A nanobody against RecX, swap by swap

The target is RecX, a bacterial regulator of the recombinase RecA. Its site is a mostly helical surface that mixes hydrophobic side chains with acidic and basic ones.

Target sequence: MEDHQLSKSLQSIGKSCFVKNFELFSDAAISDLDAMQFLMDDQGYEQTGARTRVREGRRIIESGRAKDALKIIADARLEDSTLADKAYRLSL

Starting nanobody sequence: QVQLVESGGGLVQPRGSLRLSCAASGFTISTATMSWYRQAPGKEREMVSTIIGFNGATNYSDSVKGRFTISRDNAKNTVYLHMNSLKPEDTAVYYCNAEDWRGDPWGQGTQVTVSS

Predicted complex (target, then binder):
Amino acid sequence: MEDHQLSKSLQSIGKSCFVKNFELFSDAAISDLDAMQFLMDDQGYEQTGARTRVREGRRIIESGRAKDALKIIADARLEDSTLADKAYRLSL
Amino acid sequence: QVQLVESGGGLVQPRGSLRLSCAASGFTISTATMSWYRQAPGKEREMVSTIIGFNGATNYSDSVKGRFTISRDNAKNTVYLHMNSLKPEDTAVYYCNAEDWRGDPWGQGTQVTVSS
Repeated sequence: MEDHQLSKSLQSIGKSCFVKNFELFSDAAISDLDAMQFLMDDQGYEQTGARTRVREGRRIIESGRAKDALKIIADARLEDSTLADKAYRLSL
Repeated sequence: QVQLVESGGGLVQPRGSLRLSCAASGFTISTATMSWYRQAPGKEREMVSTIIGFNGATNYSDSVKGRFTISRDNAKNTVYLHMNSLKPEDTAVYYCNAEDWRGDPWGQGTQVTVSS
């Protein structure tokens, strides 16, 4: 996955969504359908938005670019201090 | 449902060692991000160490680097904090925390007291 593809995928997911749901996206035992349902039920996403976020989030992880994505998010310094701290901790 | 139980705290002499345990139930630690935090009297809770679920990478606060080691035993669903070269400033309640999509539980804490 090239750098511009990574940036585009993060834009499609949203930086906050990627770091908040990192464990969900990285859990290979959870089907895409169940992950989508969790985003819809827990976080209020529409079906199409949830599908895109699961697909793109898992694509970043499966391509081996997770640490780079988390570093980008940590450097962006999200307004939510809990998510900003999480991004920093996960990027190490 | 999801639960963390810390154990292994106690009174220890300076330069001593202690091992804390954090047993998890209701979720599998291998995919979770597991952390130890501590809170000394009159101070804010601070991060001590984290082990990241997806790759097992570890990190440490500067105050404990080289002295503390976080590890996990996925078969026992348990995270450890090995504390060496203990100092009076390490005296605190130590808390285990998980970040998992099933929940983000905290343990009740375990007291570590390093005599001065």

Every structure and change in binding described here is a computational prediction rather than an experimental observation. Residues are numbered sequentially along each chain, not by an antibody scheme.

On RecX, the site takes in F22, E23, L24, S26, D27, I30 and F38, together with a C-terminal stretch that includes D85, K86, R89, L90 and L92. The starting nanobody meets it with all three CDR loops. Each mutant is made from, and compared with, the best design so far, which we call the parent.

We begin with W101Y in CDR3, where the tryptophan lies against RecX's L24, I30 and F38 and hydrogen-bonds to its D27. Predicted affinity falls, and the parent stays. The mutant has no reliable placement on the target, so we can only suppose that the smaller ring covers this hydrophobic patch less well.

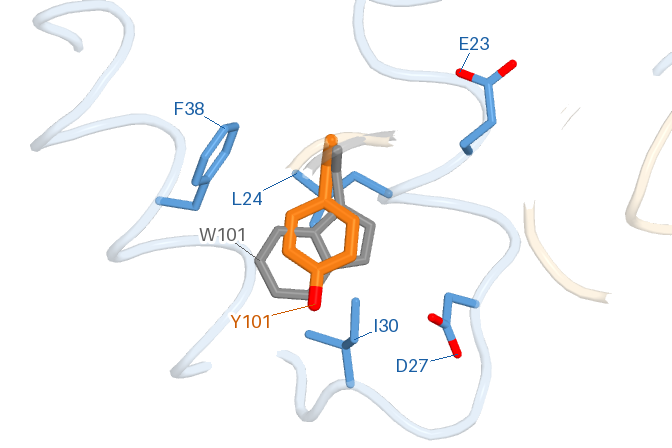
W101Y beside RecX's L24, D27, I30 and F38, with the old side chain gray, the new one orange and target residues blue. Dashes in these pictures mark polar contacts in a single prediction; the description keeps to bonds found in a majority of the models.

The next mutant pairs F54Q in CDR2 with D100Y in CDR3. The phenylalanine rests on the target's F22 and A66, while the aspartate only grazes its E23. Predicted binding is much stronger, and this becomes the parent. Q54 lies against RecX's F22 and S26, and Y100 still only grazes E23. The target's D27 loses both its hydrogen bond with W101 and its salt bridge with the binder's R102. Glutamine may suit the partly polar surface, and removing an acid near E23 may ease repulsion, but we cannot separate the two effects.

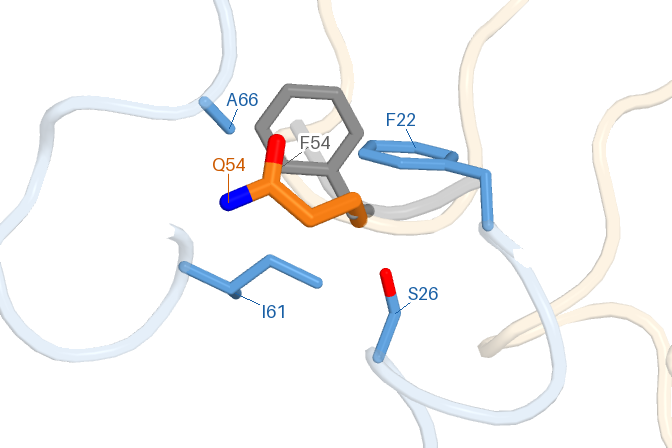
F54Q with the target's F22, S26, I61 and A66.

W101Y is now made in this parent, whose tryptophan still covers RecX's L24, I30 and F38. The mutant underperforms in silico and is dropped. Tyrosine reaches the same residues, which suggests that the broader, more hydrophobic face of the indole makes better use of them.

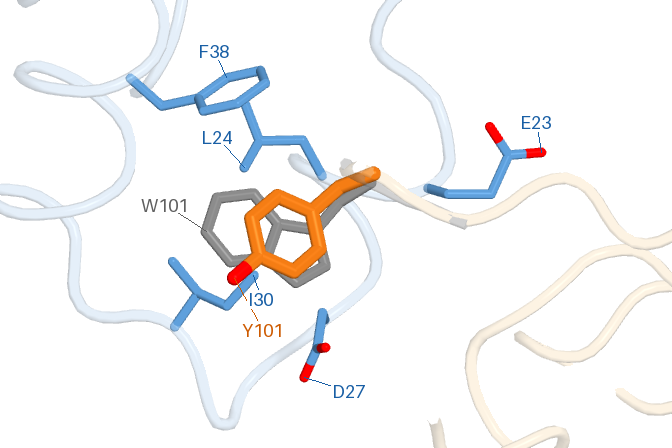
W101Y with L24, I30 and F38 of RecX.

E99D shortens a CDR3 glutamate that leans on the target's K86, forms a salt bridge with R89 and sits near the like-charged E23. Predicted binding is weaker, so the parent is unchanged. Aspartate keeps the K86 contact and the salt bridge and is no longer close to E23, so the contacts do not explain the loss.

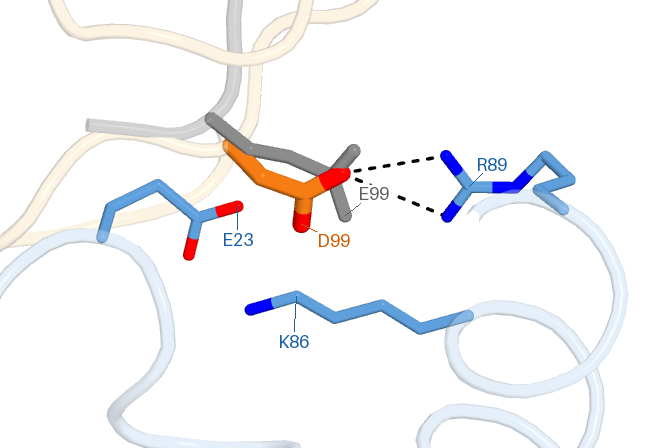
E99D among the target's E23, K86 and R89.

Y100S and W101L together replace a tyrosine that brushes RecX's E23 and the tryptophan on its L24, I30 and F38. Predicted affinity falls sharply, and neither swap is kept. No dependable binding mode emerges. Losing the indole is a plausible cause, given the tyrosine results, though the serine may contribute.

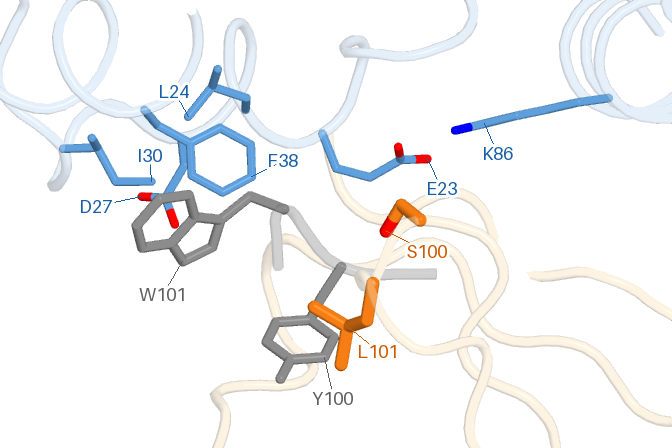
Y100S and W101L near RecX's E23, L24, I30 and F38.

G53A adds a methyl group in CDR2, at a glycine with no lasting contact to the target. The mutant outperforms the parent in silico and replaces it. A53 only skims RecX's E23, but its surroundings adjust: the binder's I52 gains contact with F22, while its T31, T33 and Q54 come off the target's D27, L90 and F22, respectively. Since the methyl touches so little, it may work by restricting the loop's shape.

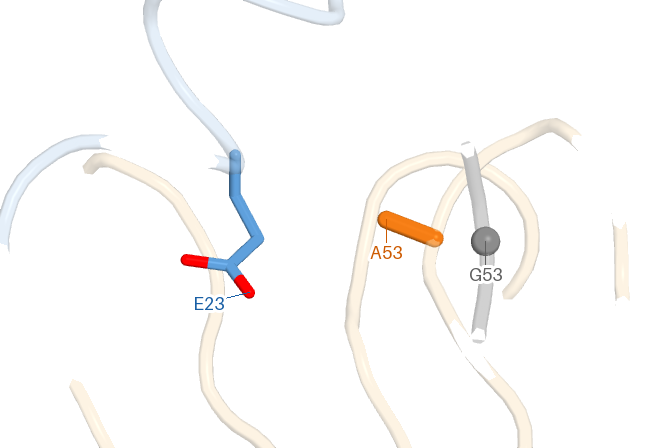
G53A next to the target's E23.

A53P and Q54N change that alanine, at the edge of RecX's E23, and the glutamine resting on its S26. Predicted binding is much weaker, and the pair is discarded. P53 lies against the target's F22 and S26, and N54 hydrogen-bonds to the S26 backbone. The binder's T31 regains D27, while its E99 loses K86. These contacts hardly account for so large a drop, though proline could strain the loop.

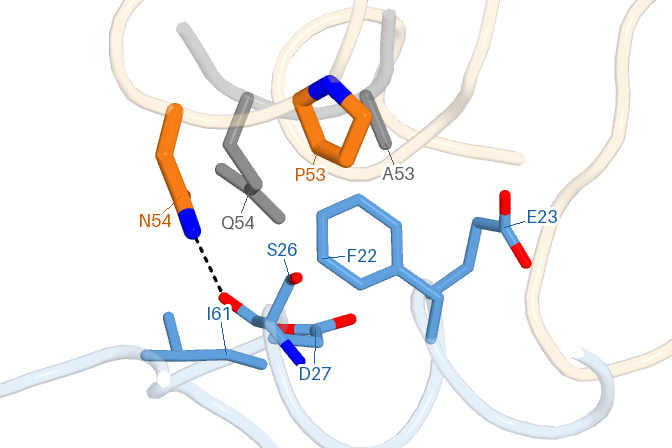
A53P and Q54N with RecX's F22, E23, S26 and D27.

In CDR1, T33G removes a side chain that both hydrogen-bonds to the target's E23 and presses against it. This mutant underperforms badly in silico, and threonine stays. The complex cannot be modelled with confidence, but glycine has no hydroxyl to offer the carboxylate and may also loosen the loop.

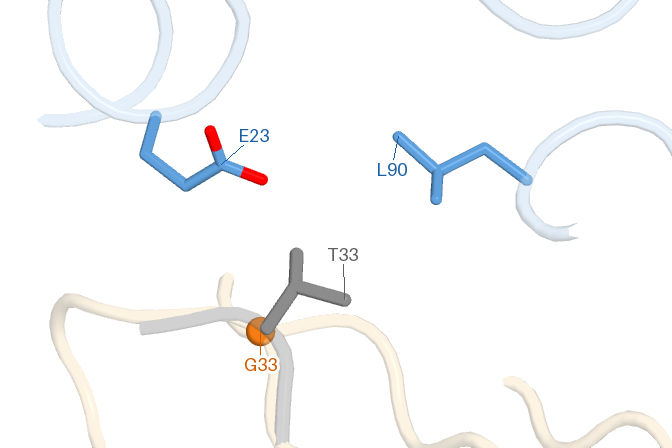
T33G with the target's E23 and L90.

Next come A53D and W101L, at the alanine skimming RecX's E23 and the tryptophan covering its L24, I30 and F38. Predicted affinity falls steeply, so both are left behind. There is no trustworthy pose to inspect. An aspartate could repel E23, and leucine offers the hydrophobic patch less surface, so either might be responsible.

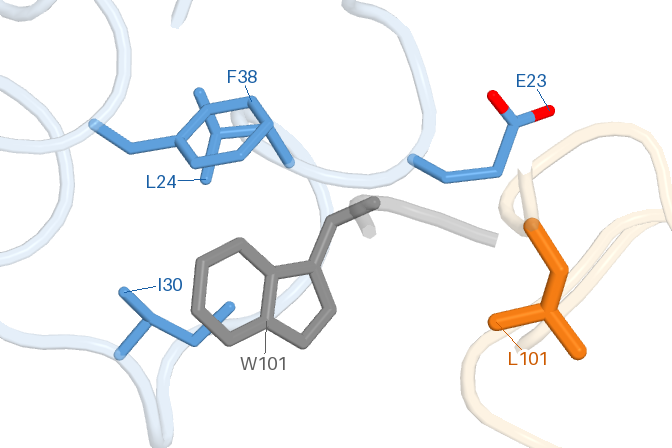
W101L with RecX's E23, L24, I30 and F38.

T31L is combined with E99W. The threonine lightly touches the target's E23 and D27, and the glutamate contacts K86 and pairs with R89. Binding is predicted to be far weaker, and the parent stands. The mutant's placement is uncertain, but tryptophan cannot form the salt bridge and may crowd the site. The leucine's share is unknown.

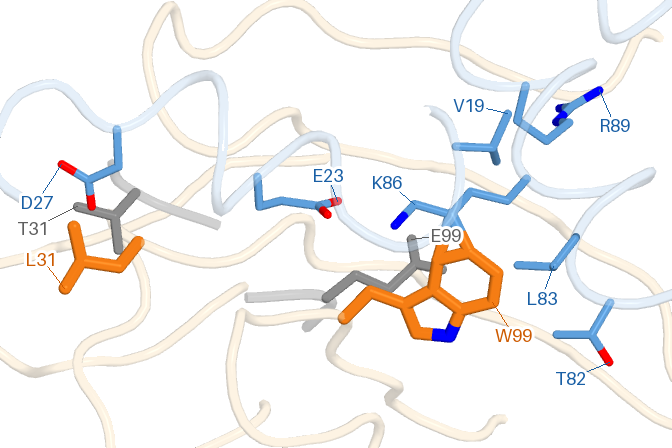
T31L and E99W with the target's E23, D27, K86 and R89.

T31R and S35G alter two residues with only glancing contacts, the threonine to RecX's E23 and D27 and the serine to its R89. The pair underperforms by a wide margin in silico and is not kept. No convincing pose results. Arginine might seem suited to those acids, but its bulk may not fit, or glycine may destabilize the strand at the end of CDR1.

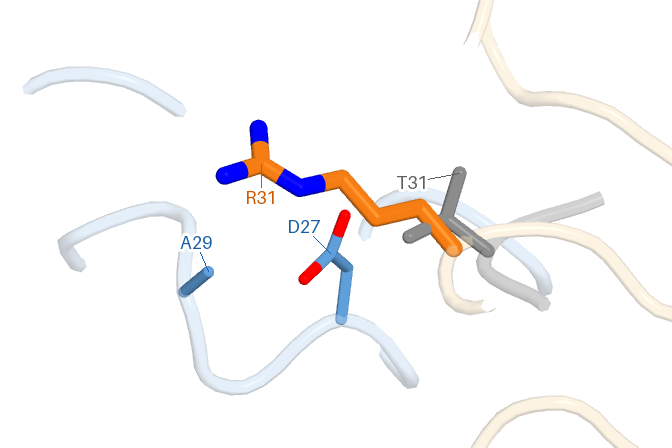
T31R near D27 and A29 of RecX.

T33A trims the threonine that hydrogen-bonds to the target's E23 down to a methyl side chain. Predicted affinity falls a long way, and T33 is retained. The model settles on no clear arrangement. Alanine lacks glycine's flexibility yet also fares poorly, which points to the threonine side chain itself, probably through its hold on E23.

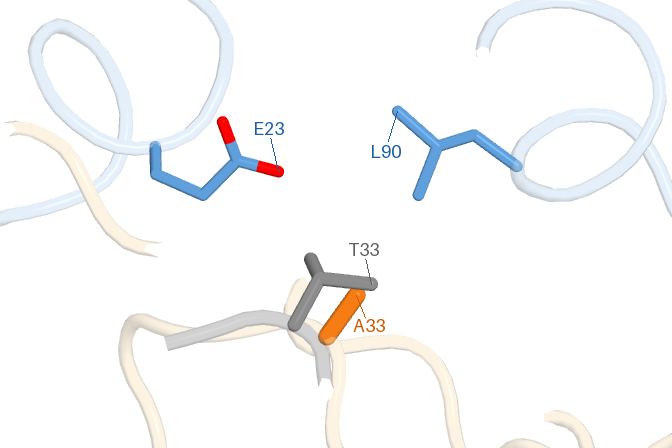
T33A beside RecX's E23 and L90.

S35N comes with E99D, changing the serine that grazes the target's R89 and the glutamate that pairs with R89 and leans on K86. Predicted affinity rises substantially, giving a new parent. N35 hydrogen-bonds to R89 and lies against it, while D99 keeps the salt bridge and the K86 contact, despite being close to RecX's E23. The framework residue M47 also gains contact with the target's L92. E99D alone hurt an earlier parent, so the asparagine may supply the gain, or the two may fit around the arginine jointly. Without S35N alone, we cannot tell.

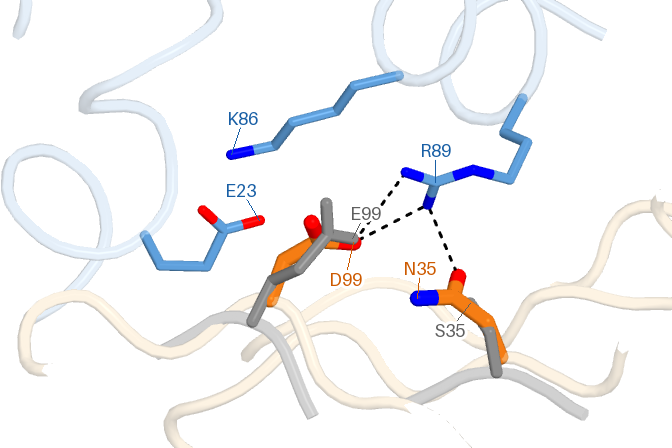
S35N and E99D with the target's E23, K86 and R89.

A32R and I52L replace an alanine just within reach of RecX's E23 and an isoleucine seated on its F22 and L90. Predicted binding is much weaker, and neither is carried forward. The pose is too uncertain to give contacts. Arginine may be too large for this part of CDR1, or leucine's different branching may spoil the hydrophobic fit.

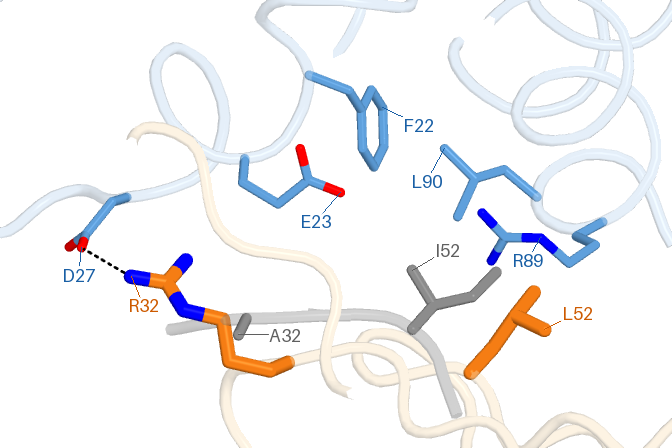
A32R and I52L with RecX's F22, E23, D27 and L90.

T31F and A32L enlarge neighbouring CDR1 residues that both brush the target's E23, with the threonine also near D27. In silico the mutant greatly underperforms, leaving the parent in place. It finds no well-defined position, perhaps because bulky hydrophobic groups are poor company for carboxylates.

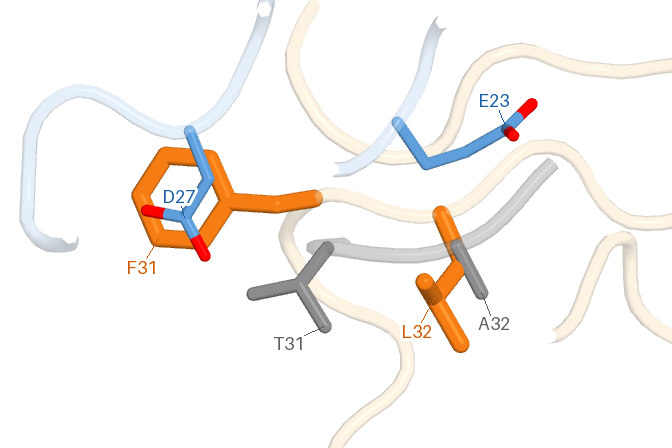
T31F and A32L beside the target's E23 and D27.

T33R and N35D put charges where the threonine hydrogen-bonds to RecX's E23 and the asparagine to its R89. Predicted affinity falls heavily, and the neutral residues stay. Although both new charges complement their partners on paper, no credible complex appears. Side-chain size and hydrogen-bond geometry may matter more here than charge.

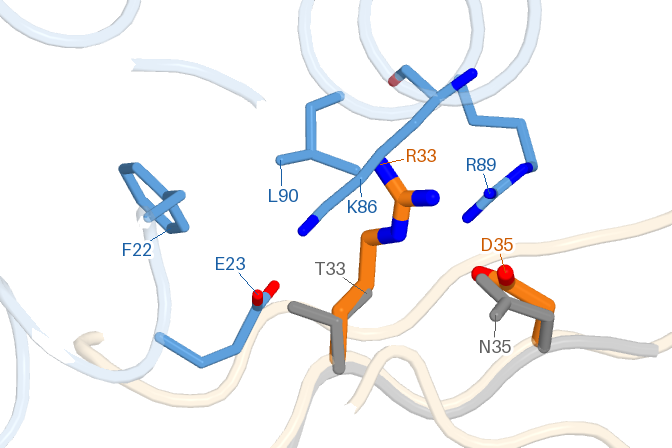
T33R and N35D with RecX's E23, K86, R89 and L90.

In CDR2, Q54R accompanies N59L. The glutamine rests on the target's S26, and the asparagine hydrogen-bonds to the backbone of R89 and L90 while touching L92. Predicted binding is far weaker, and the mutant is set aside. R54 has no stable partner, and L59 keeps only the L92 contact. The nanobody shifts, so that its T33 leaves RecX's E23, its W101 and acidic D104 come up to that glutamate, and its Y37 lies against D85 in place of R89. Losing the backbone hydrogen bonds could explain the slip, although the arginine may share the blame.

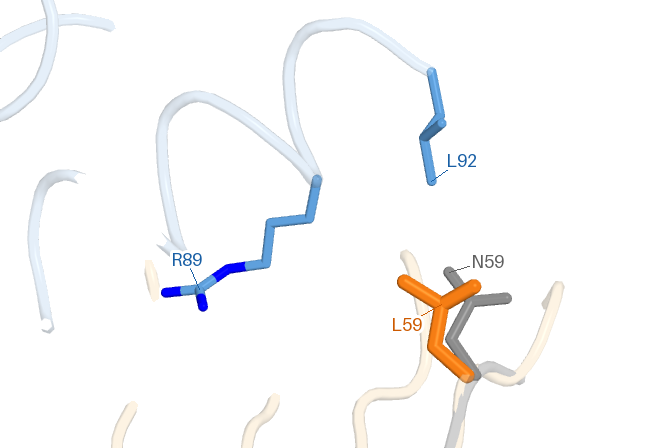
N59L with the target's R89 and L92.

N59S alone shortens the same asparagine, which holds RecX's backbone at R89 and L90 and touches L92. The swap underperforms in silico and is dropped. Serine keeps the bond to R89 and the L92 contact but misses L90. The binder's N35 also stops nestling against R89, and its M47 leaves L92. The longer amide apparently helps seat this whole end of the target.

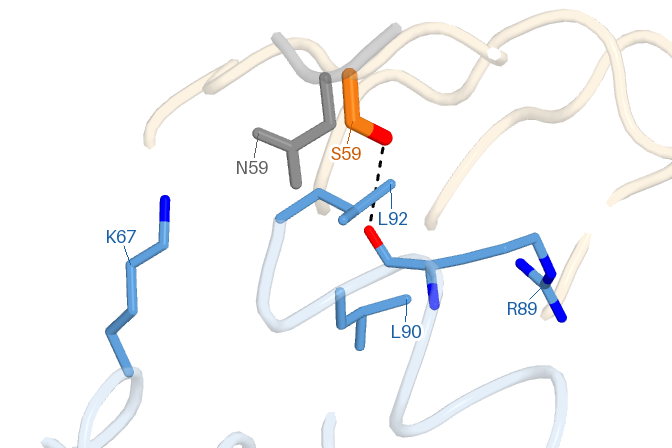
N59S with RecX's K67, R89, L90 and L92.

N35W puts an indole in place of the asparagine that lies against the target's R89 and hydrogen-bonds to it. There is a large fall in predicted affinity, and asparagine stays. The mutant cannot be placed reliably. Tryptophan is probably too bulky, and it lacks the amide oxygen that can accept a hydrogen bond from arginine.

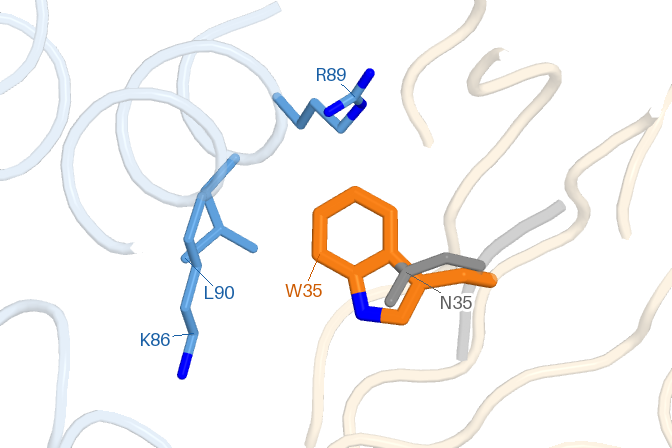
N35W with the target's K86, R89 and L90.

The best design is therefore the parent carrying S35N, G53A, F54Q, E99D and D100Y. It far outperforms the starting nanobody in silico, and its interface is modelled with confidence.

Final sequence: QVQLVESGGGLVQPRGSLRLSCAASGFTISTATMNWYRQAPGKEREMVSTIIAQNGATNYSDSVKGRFTISRDNAKNTVYLHMNSLKPEDTAVYYCNADYWRGDPWGQGTQVTVSS

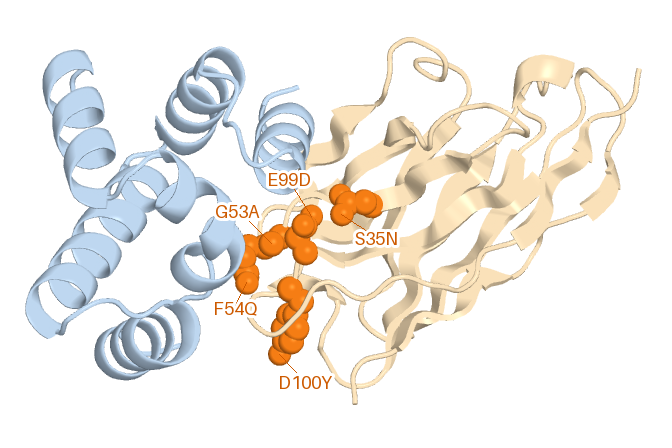
The whole final complex, with RecX pale blue, the nanobody pale orange and the side chains that differ from the start as orange spheres.

The predictions favor a binder that surrounds RecX's R89 with well-fitted partners. Asparagine at 35 supplies a hydrogen bond and an acid at 99 the salt bridge, with aspartate favored only when it came with that asparagine. The framework helps, with Y37 hydrogen-bonding to the target's D85 and R89 and M47 lying against R89 and L92. Asparagine at 59 holds the nearby target backbone, and threonine at 33 gives RecX's E23 a small hydrogen-bond donor.

For the hydrophobic surfaces, the predictions favor tryptophan at 101 over the target's L24, I30 and F38, and retain isoleucine at 52 on its F22 and L90. Alanine suits position 53, while glutamine at 54, on RecX's S26, and tyrosine at 100 are supported as a pair. The modelling argues against shrinking the binder's W101 or N59, removing the hydroxyl at 33, or putting a bulky ring at 35. Large side chains at 31, 32, 33 or 99, and proline or aspartate at 53, also look unfavorable, though each was tried only alongside another swap.